Minibinder mutants against a Mycolicibacterium alpha/beta hydrolase fold-3 protein

The target was the alpha/beta hydrolase fold-3 domain-containing protein from Mycolicibacterium.

Target sequence, possibly a single domain: MESLQRHVRGVRETTALVAGVPVRRFRPARTGAGLIFHVHGGAFVAGSSLAARAHSQLASSHDVELVSVDYRLAPEHPFPAGLDDLWAVYSEVARDRPTVIVGESAGGGLAMSLVRRVLDRGAAAPEGLVTMFPWADLTNTSDSFLRNEHRDLLSRKGLSRSAVAYAGDHDLTNPLVSPLYGPLQTFLQR

Starting binder sequence: MEISIVIFSPSPPPRRLGRFLGIALDLLLMVLENDDDDDFDFNITIIRRSGPSSYSPSRFRIRRRR

Every structure and every effect on binding described here was predicted by computer, not measured.

The first mutant carried Glu2→Leu in the binder's first strand and Phe8→Pro in the following loop, and was predicted to leave binding about the same. Neither it nor the starting design could be placed reliably on the target, so there were no contacts to compare. The starting design remained the current lead.

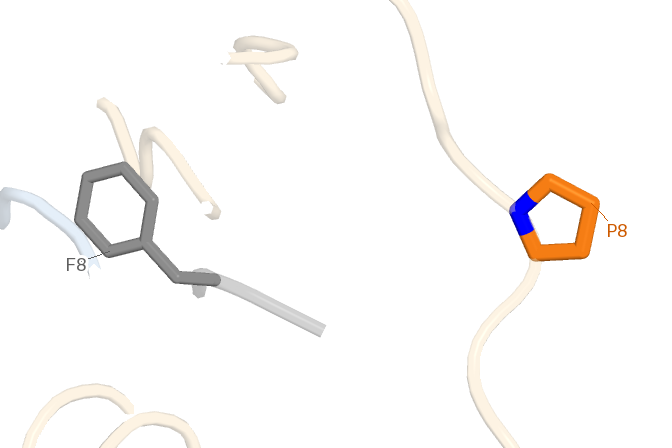
Phe8→Pro with the old binder laid onto the new pose, the old side chain gray and the new one orange; target residues, blue in the close-ups, are here too distant to draw. Throughout, dashed lines are the polar contacts of just the one model drawn; the text counts only contacts that most of the models share.

Ile7→Val in the first strand, paired with Pro57→Phe in the third, made no appreciable difference to predicted binding. With one side chain shortened and an aromatic ring added, the binder still had no well-defined position, and both mutations were dropped.

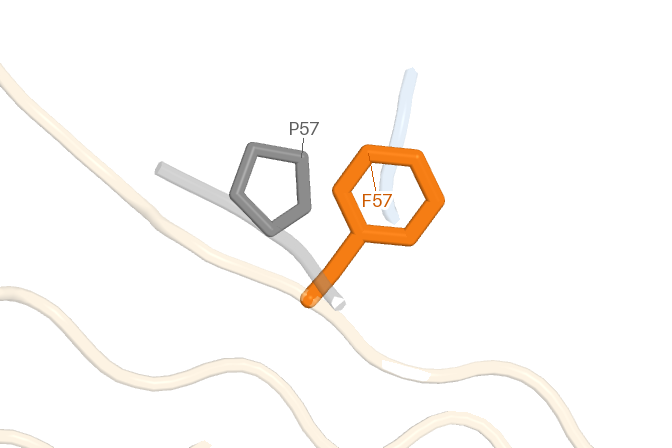
Pro57→Phe with the old binder laid onto the new pose and no target residue near enough to draw.

Glu2→Leu was then combined with Leu29→Ile in the binder's helix, and the predicted stability of the complex hardly moved. Removing a charge and shifting a side-chain branch left the docking uncertain, so the current lead stayed.

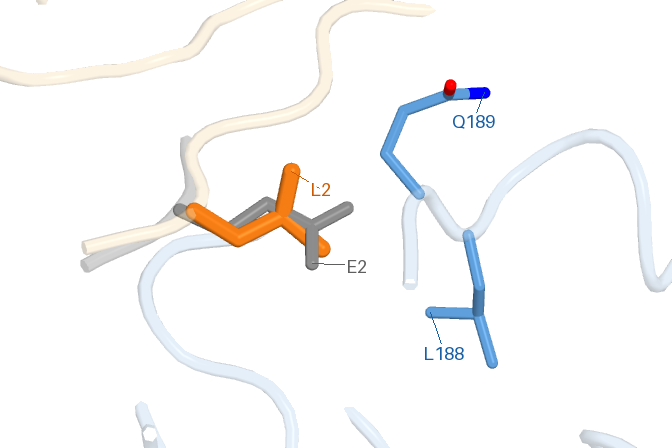
Glu2→Leu, shown with target Leu188 and Gln189.

Arg59→Val, in the third strand, was predicted neither to boost nor to diminish binding. Exchanging a long, charged side chain for a small one suited to strands produced no dependable interface, and it was not kept.

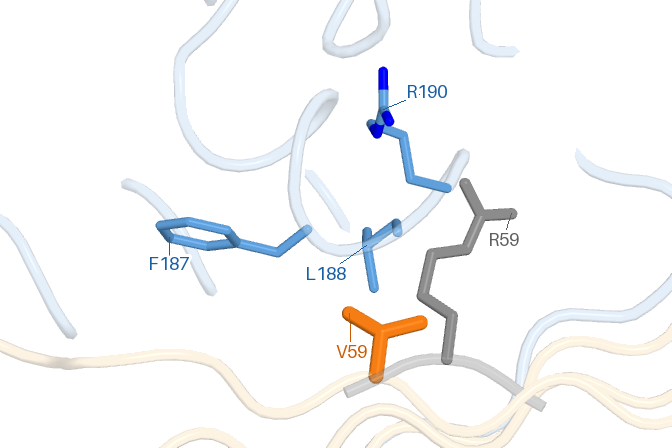
Arg59→Val, shown with target Phe187, Leu188 and Arg190.

With Ile3→Val in the first strand and Asp38→Glu in a loop, predicted binding stayed level. Both mutations preserved side-chain character, the binder's placement remained unresolved, and neither was carried forward.

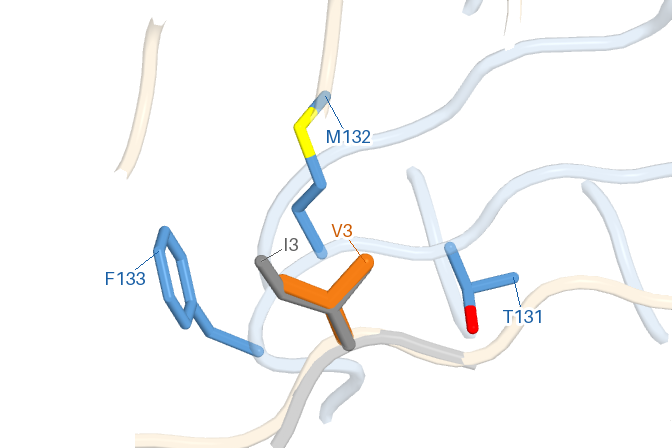
Ile3→Val, shown with target Thr131, Met132 and Phe133.

Arg59→Lys had essentially no predicted effect on the complex and was set aside. Keeping the positive charge at this position did no more to settle the binder on the target than removing it had.

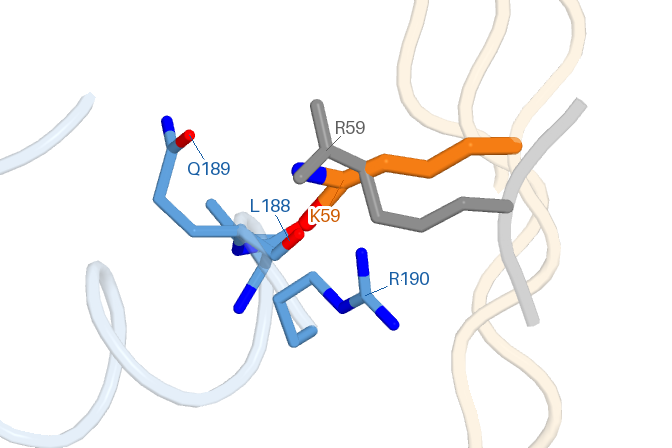
Arg59→Lys, shown with target Leu188, Gln189 and Arg190.

Pro12→Leu, in the loop before the helix, was predicted to boost binding. The binder now took up a definite position, with Leu12 resting against target Glu127. Leucine can cover the nonpolar stem of a glutamate, and replacing proline frees the backbone, so either effect may have helped the loop fit. This mutant became the current lead.

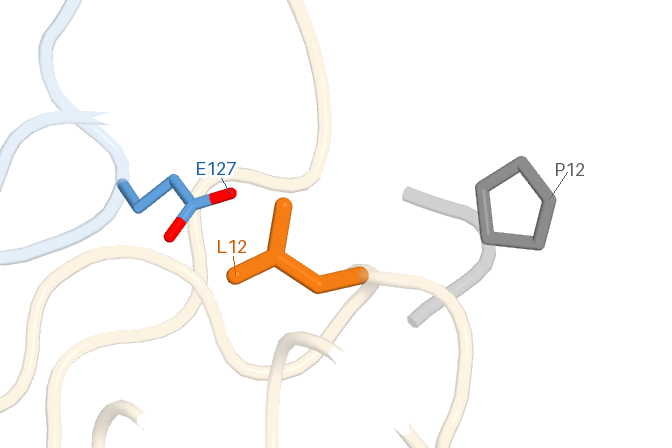
Pro12→Leu with the old binder laid onto the new pose, shown with target Glu127.

Gly22→Ser in the helix and Asp35→Val in a loop together left predicted binding much as it was. Ser22 only grazed target His62, as the glycine had, and position 35 made no lasting target contact with either side chain. Both sites appeared peripheral, and the mutations were not retained.

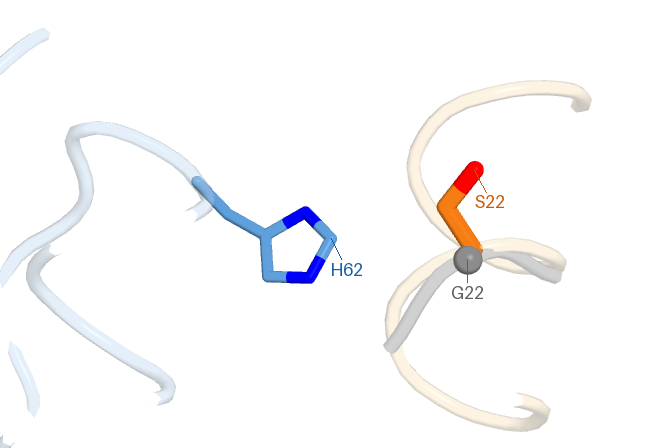
Gly22→Ser, shown with target His62.

The pair Ser4→Glu, in the first strand, and Ser11→Pro, in the loop after it, was predicted to destabilize the complex. Ser4 had brushed target Thr131 and Gln189, while Ser11 had no consistent partner. The mutant could no longer be docked with confidence. A charge at position 4 or a stiffer loop could have been responsible, but the two were not tested apart. The current lead was unchanged.

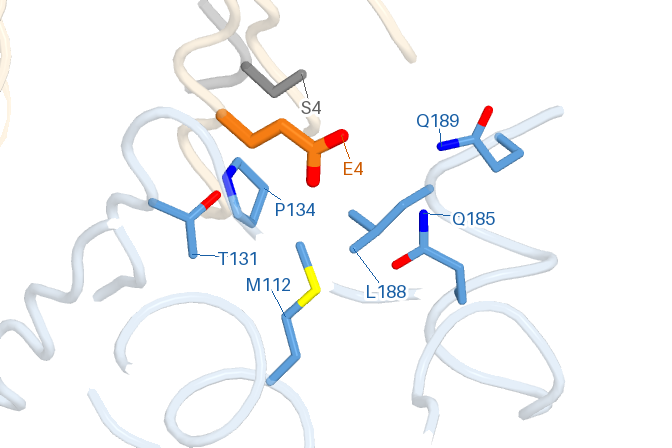
Ser4→Glu, shown with target residues including Met112, Thr131, Leu188 and Gln189.

Ile23→Phe, in the helix, was predicted to diminish binding. Ile23 had nestled against target Ile36, Leu58 and His62, whereas with phenylalanine the binder lost its defined placement. The rigid ring was probably too bulky for this spot between a target strand and helix, and isoleucine was kept.

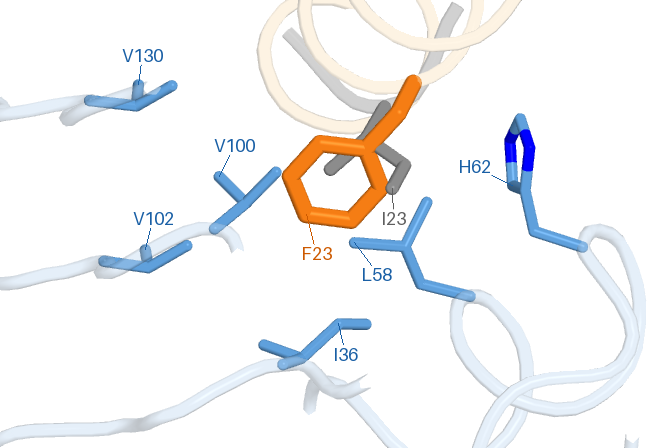
Ile23→Phe, shown with target residues including Ile36, Leu58, His62 and Val100.

Ser4→Leu in the first strand and Ile47→Leu in the second were together predicted to stabilize the complex greatly. Where serine had only skimmed target Thr131 and Gln189, Leu4 packed against target Met112 and Leu188 and formed a backbone-to-backbone hydrogen bond with Thr131. Position 47 lay against target Phe187 before and after, and binder Arg19 gained contact with target Val64.

The contacts changed most at position 4, which suggested that its nonpolar neighbours favored a hydrophobic side chain. That would also fit the earlier result with glutamate, although no mutant isolated this position. Both leucines went into the current lead.

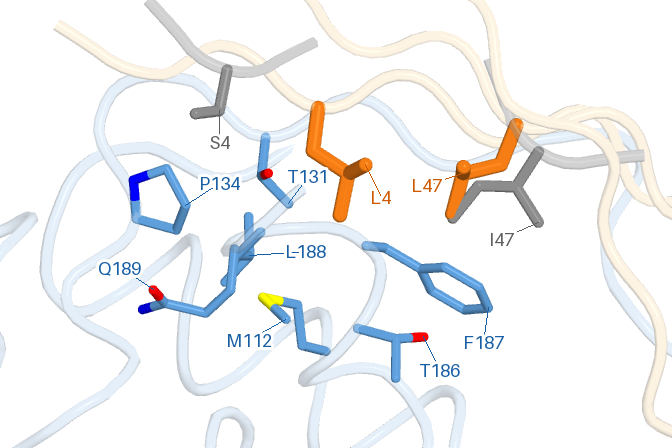
Ser4→Leu and Ile47→Leu, shown with target residues including Met112, Thr131, Phe187 and Leu188.

Predicted binding diminished with the loop mutations Phe8→Leu and Leu12→Asp. Phe8 had covered target Val115 and the stretch from Ala125 to Leu129. Leu8 kept the backbone hydrogen bond to target Glu127 but packed only against Val115, Pro126 and Gly128. Asp12 lost the contact with target Glu127, plausibly because like charges repel.

Elsewhere, binder Leu4 and Ser9 gained hydrogen bonds to target Thr131 and Glu127, respectively, while binder Ile3 came away from target Met132 and binder Arg19 from target Val64. The gains apparently did not make up for the lost packing, and the pair was discarded.

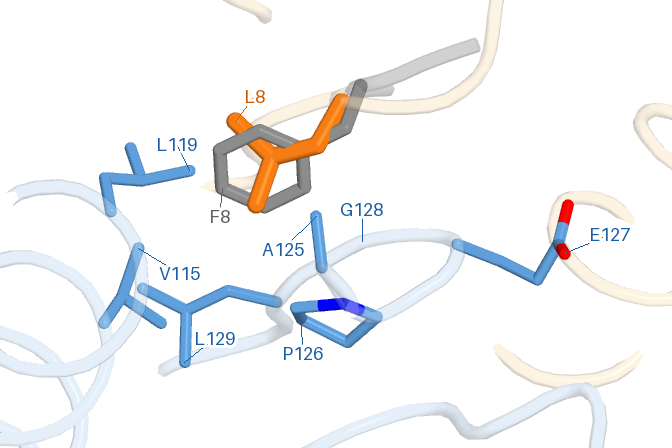
Phe8→Leu, shown with target Val115, Leu119 and Ala125 through Leu129.

Asp26→Phe, in the helix, was predicted to destabilize the complex. Both side chains lay against target Leu58, but only aspartate hydrogen-bonded to target His62. The mutant gained a hydrogen bond from Leu4 to target Thr131, and its Ile23 and Leu27 reached target Val100 and His55, respectively. A polar partner for His62 seemed to be worth more than these additions, and Asp26 stayed.

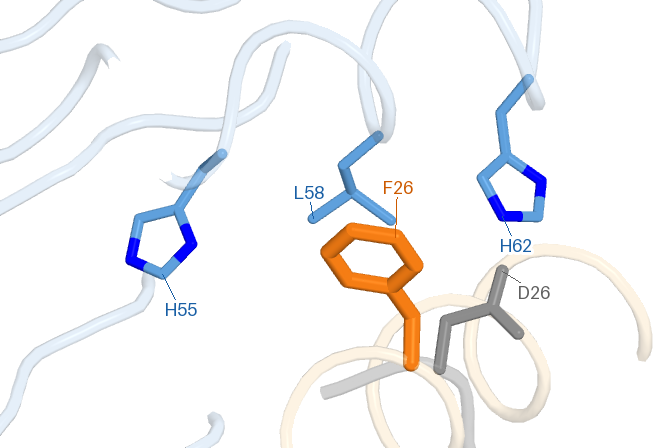
Asp26→Phe, shown with target His55, Leu58 and His62.

Combining Phe8→Pro in the loop with Pro57→Ile in the third strand was predicted to boost binding. Of the phenylalanine's broad packing, Pro8 kept only target Pro126, and its backbone hydrogen bond moved from target Glu127 to Gln189. Ile57 just reached target Leu184, where proline had made no regular contact. Binder Ser9 gained a hydrogen bond to target Gln189 and binder Leu4 one to target Thr131, while binder Arg16 settled against target Glu127 and binder Arg19 left target Val64.

A rearranged loop may have repaid the loss of the aromatic ring, though neither mutation could be credited alone. Phe8→Pro had brought no gain in the first mutant, so any benefit probably depended on the surrounding sequence. The double mutant became the current lead.

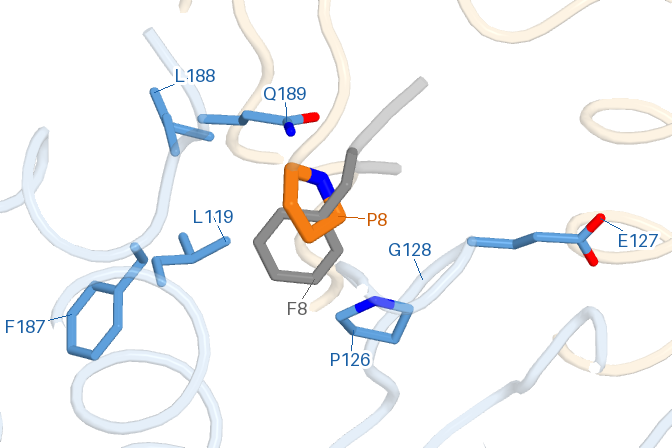
Phe8→Pro, shown with target residues including Pro126, Glu127 and Gln189.

A mutant with Arg16→Lys and Val31→Leu, both in the helix, was predicted to diminish binding. Lys16 still lay against target Glu127 but lacked arginine's salt bridge, perhaps because of its shorter reach. Leu31 kept valine's contact with target Met132 and lost the one with Phe133. Either loss could have mattered, and neither mutation was adopted.

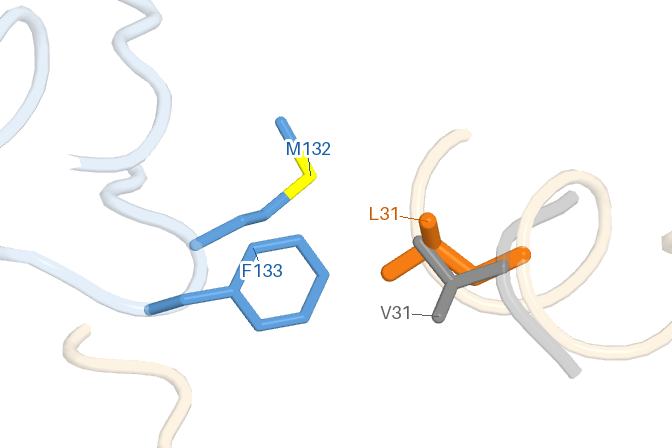
Val31→Leu, shown with target Met132 and Phe133.

For Val6→Leu, in the first strand, the prediction was a destabilized complex. Both residues made a backbone hydrogen bond with target Leu129 and packed against target Leu129 and Phe187, so the contacts did not explain the result. The current lead kept its valine.

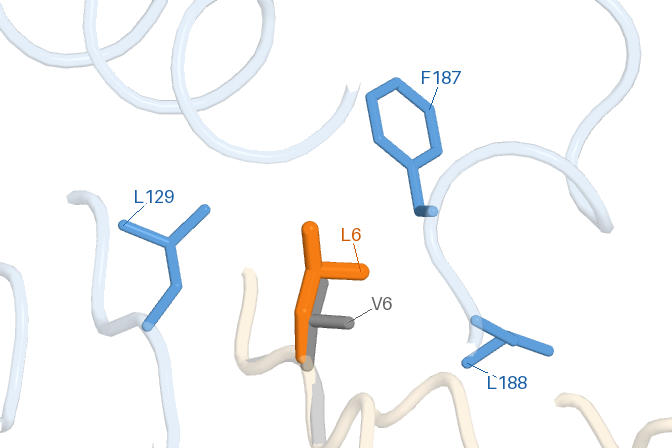
Val6→Leu, shown with target Leu129, Phe187 and Leu188.

Met1→Tyr and Ile7→Glu, both in the first strand, were predicted to diminish binding sharply. Met1 had rested on target Phe133, but Tyr1 found no stable partner. Ile7 had lightly touched target Glu127 and Leu188, and Glu7 retained only the latter.

The binder also shifted on the target. Its Glu2 and Leu4 lost their backbone pairing with target Phe133 and Thr131, and Leu4 left target Met112. Binder Asp41 paired with target Phe133 instead, and binder Phe42 met target Val130. The first strand seemed to have partly peeled away, whether through loss of the methionine contact, repulsion between Glu7 and target Glu127, or both. The pair was not kept.

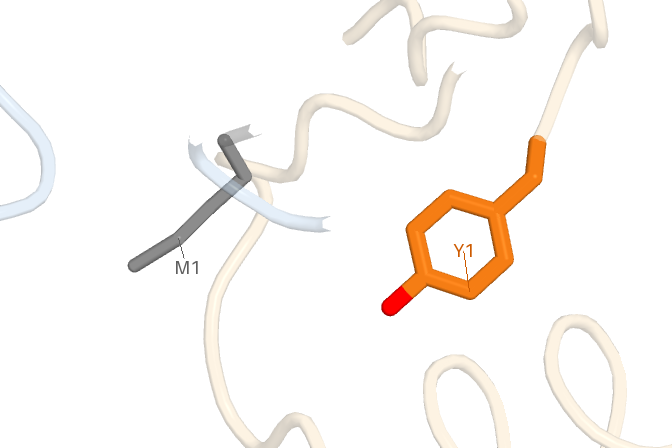
Met1→Tyr with the old binder laid onto the new pose and no target residue near enough to draw.

The best design overall carried Ser4→Leu, Phe8→Pro, Pro12→Leu, Ile47→Leu and Pro57→Ile. Together these were predicted to boost binding greatly over the starting design, with a confidently modelled interface.

Final binder sequence: MEILIVIPSPSLPPRRLGRFLGIALDLLLMVLENDDDDDFDFNITILRRSGPSSYSISRFRIRRRR

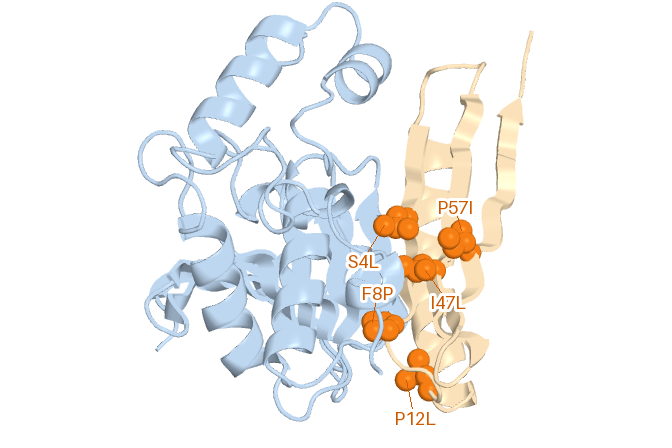
The whole final complex, with the target pale blue, the binder pale orange and side chains that differ from the start as orange spheres.

The predictions favored a binder whose first strand paired with the target backbone, through binder Glu2, Leu4 and Val6 opposite target Phe133, Thr131 and Leu129. Nonpolar side chains accompanied that pairing: Met1 on target Phe133, Ile3 on target Met132, Leu4 on target Met112, Ile5 on target Val130 and a compact Val6 on target Leu129 and Phe187. From the other strands, binder Phe42 covered target Phe133, while binder Leu47, Arg49 and Tyr55 engaged the target between Leu184 and Gln189.

On the binder's helix, the favored face was hydrophobic at Phe20, Ile23, Leu27 and Val31, with a hydrogen-bonding Asp26 for target His62 and arginines at 16 and 19 for salt bridges to target Glu127. The loop before it did best with leucine at 12 and, alongside Ile57, proline at 8. The predictions argued against phenylalanine at binder position 23 or 26 and leucine at 6. Less certainly, since they were tried only in pairs, they also disfavored acidic residues at 4, 7 and 12, tyrosine at 1, leucine at 8 or 31, proline at 11 and lysine at 16.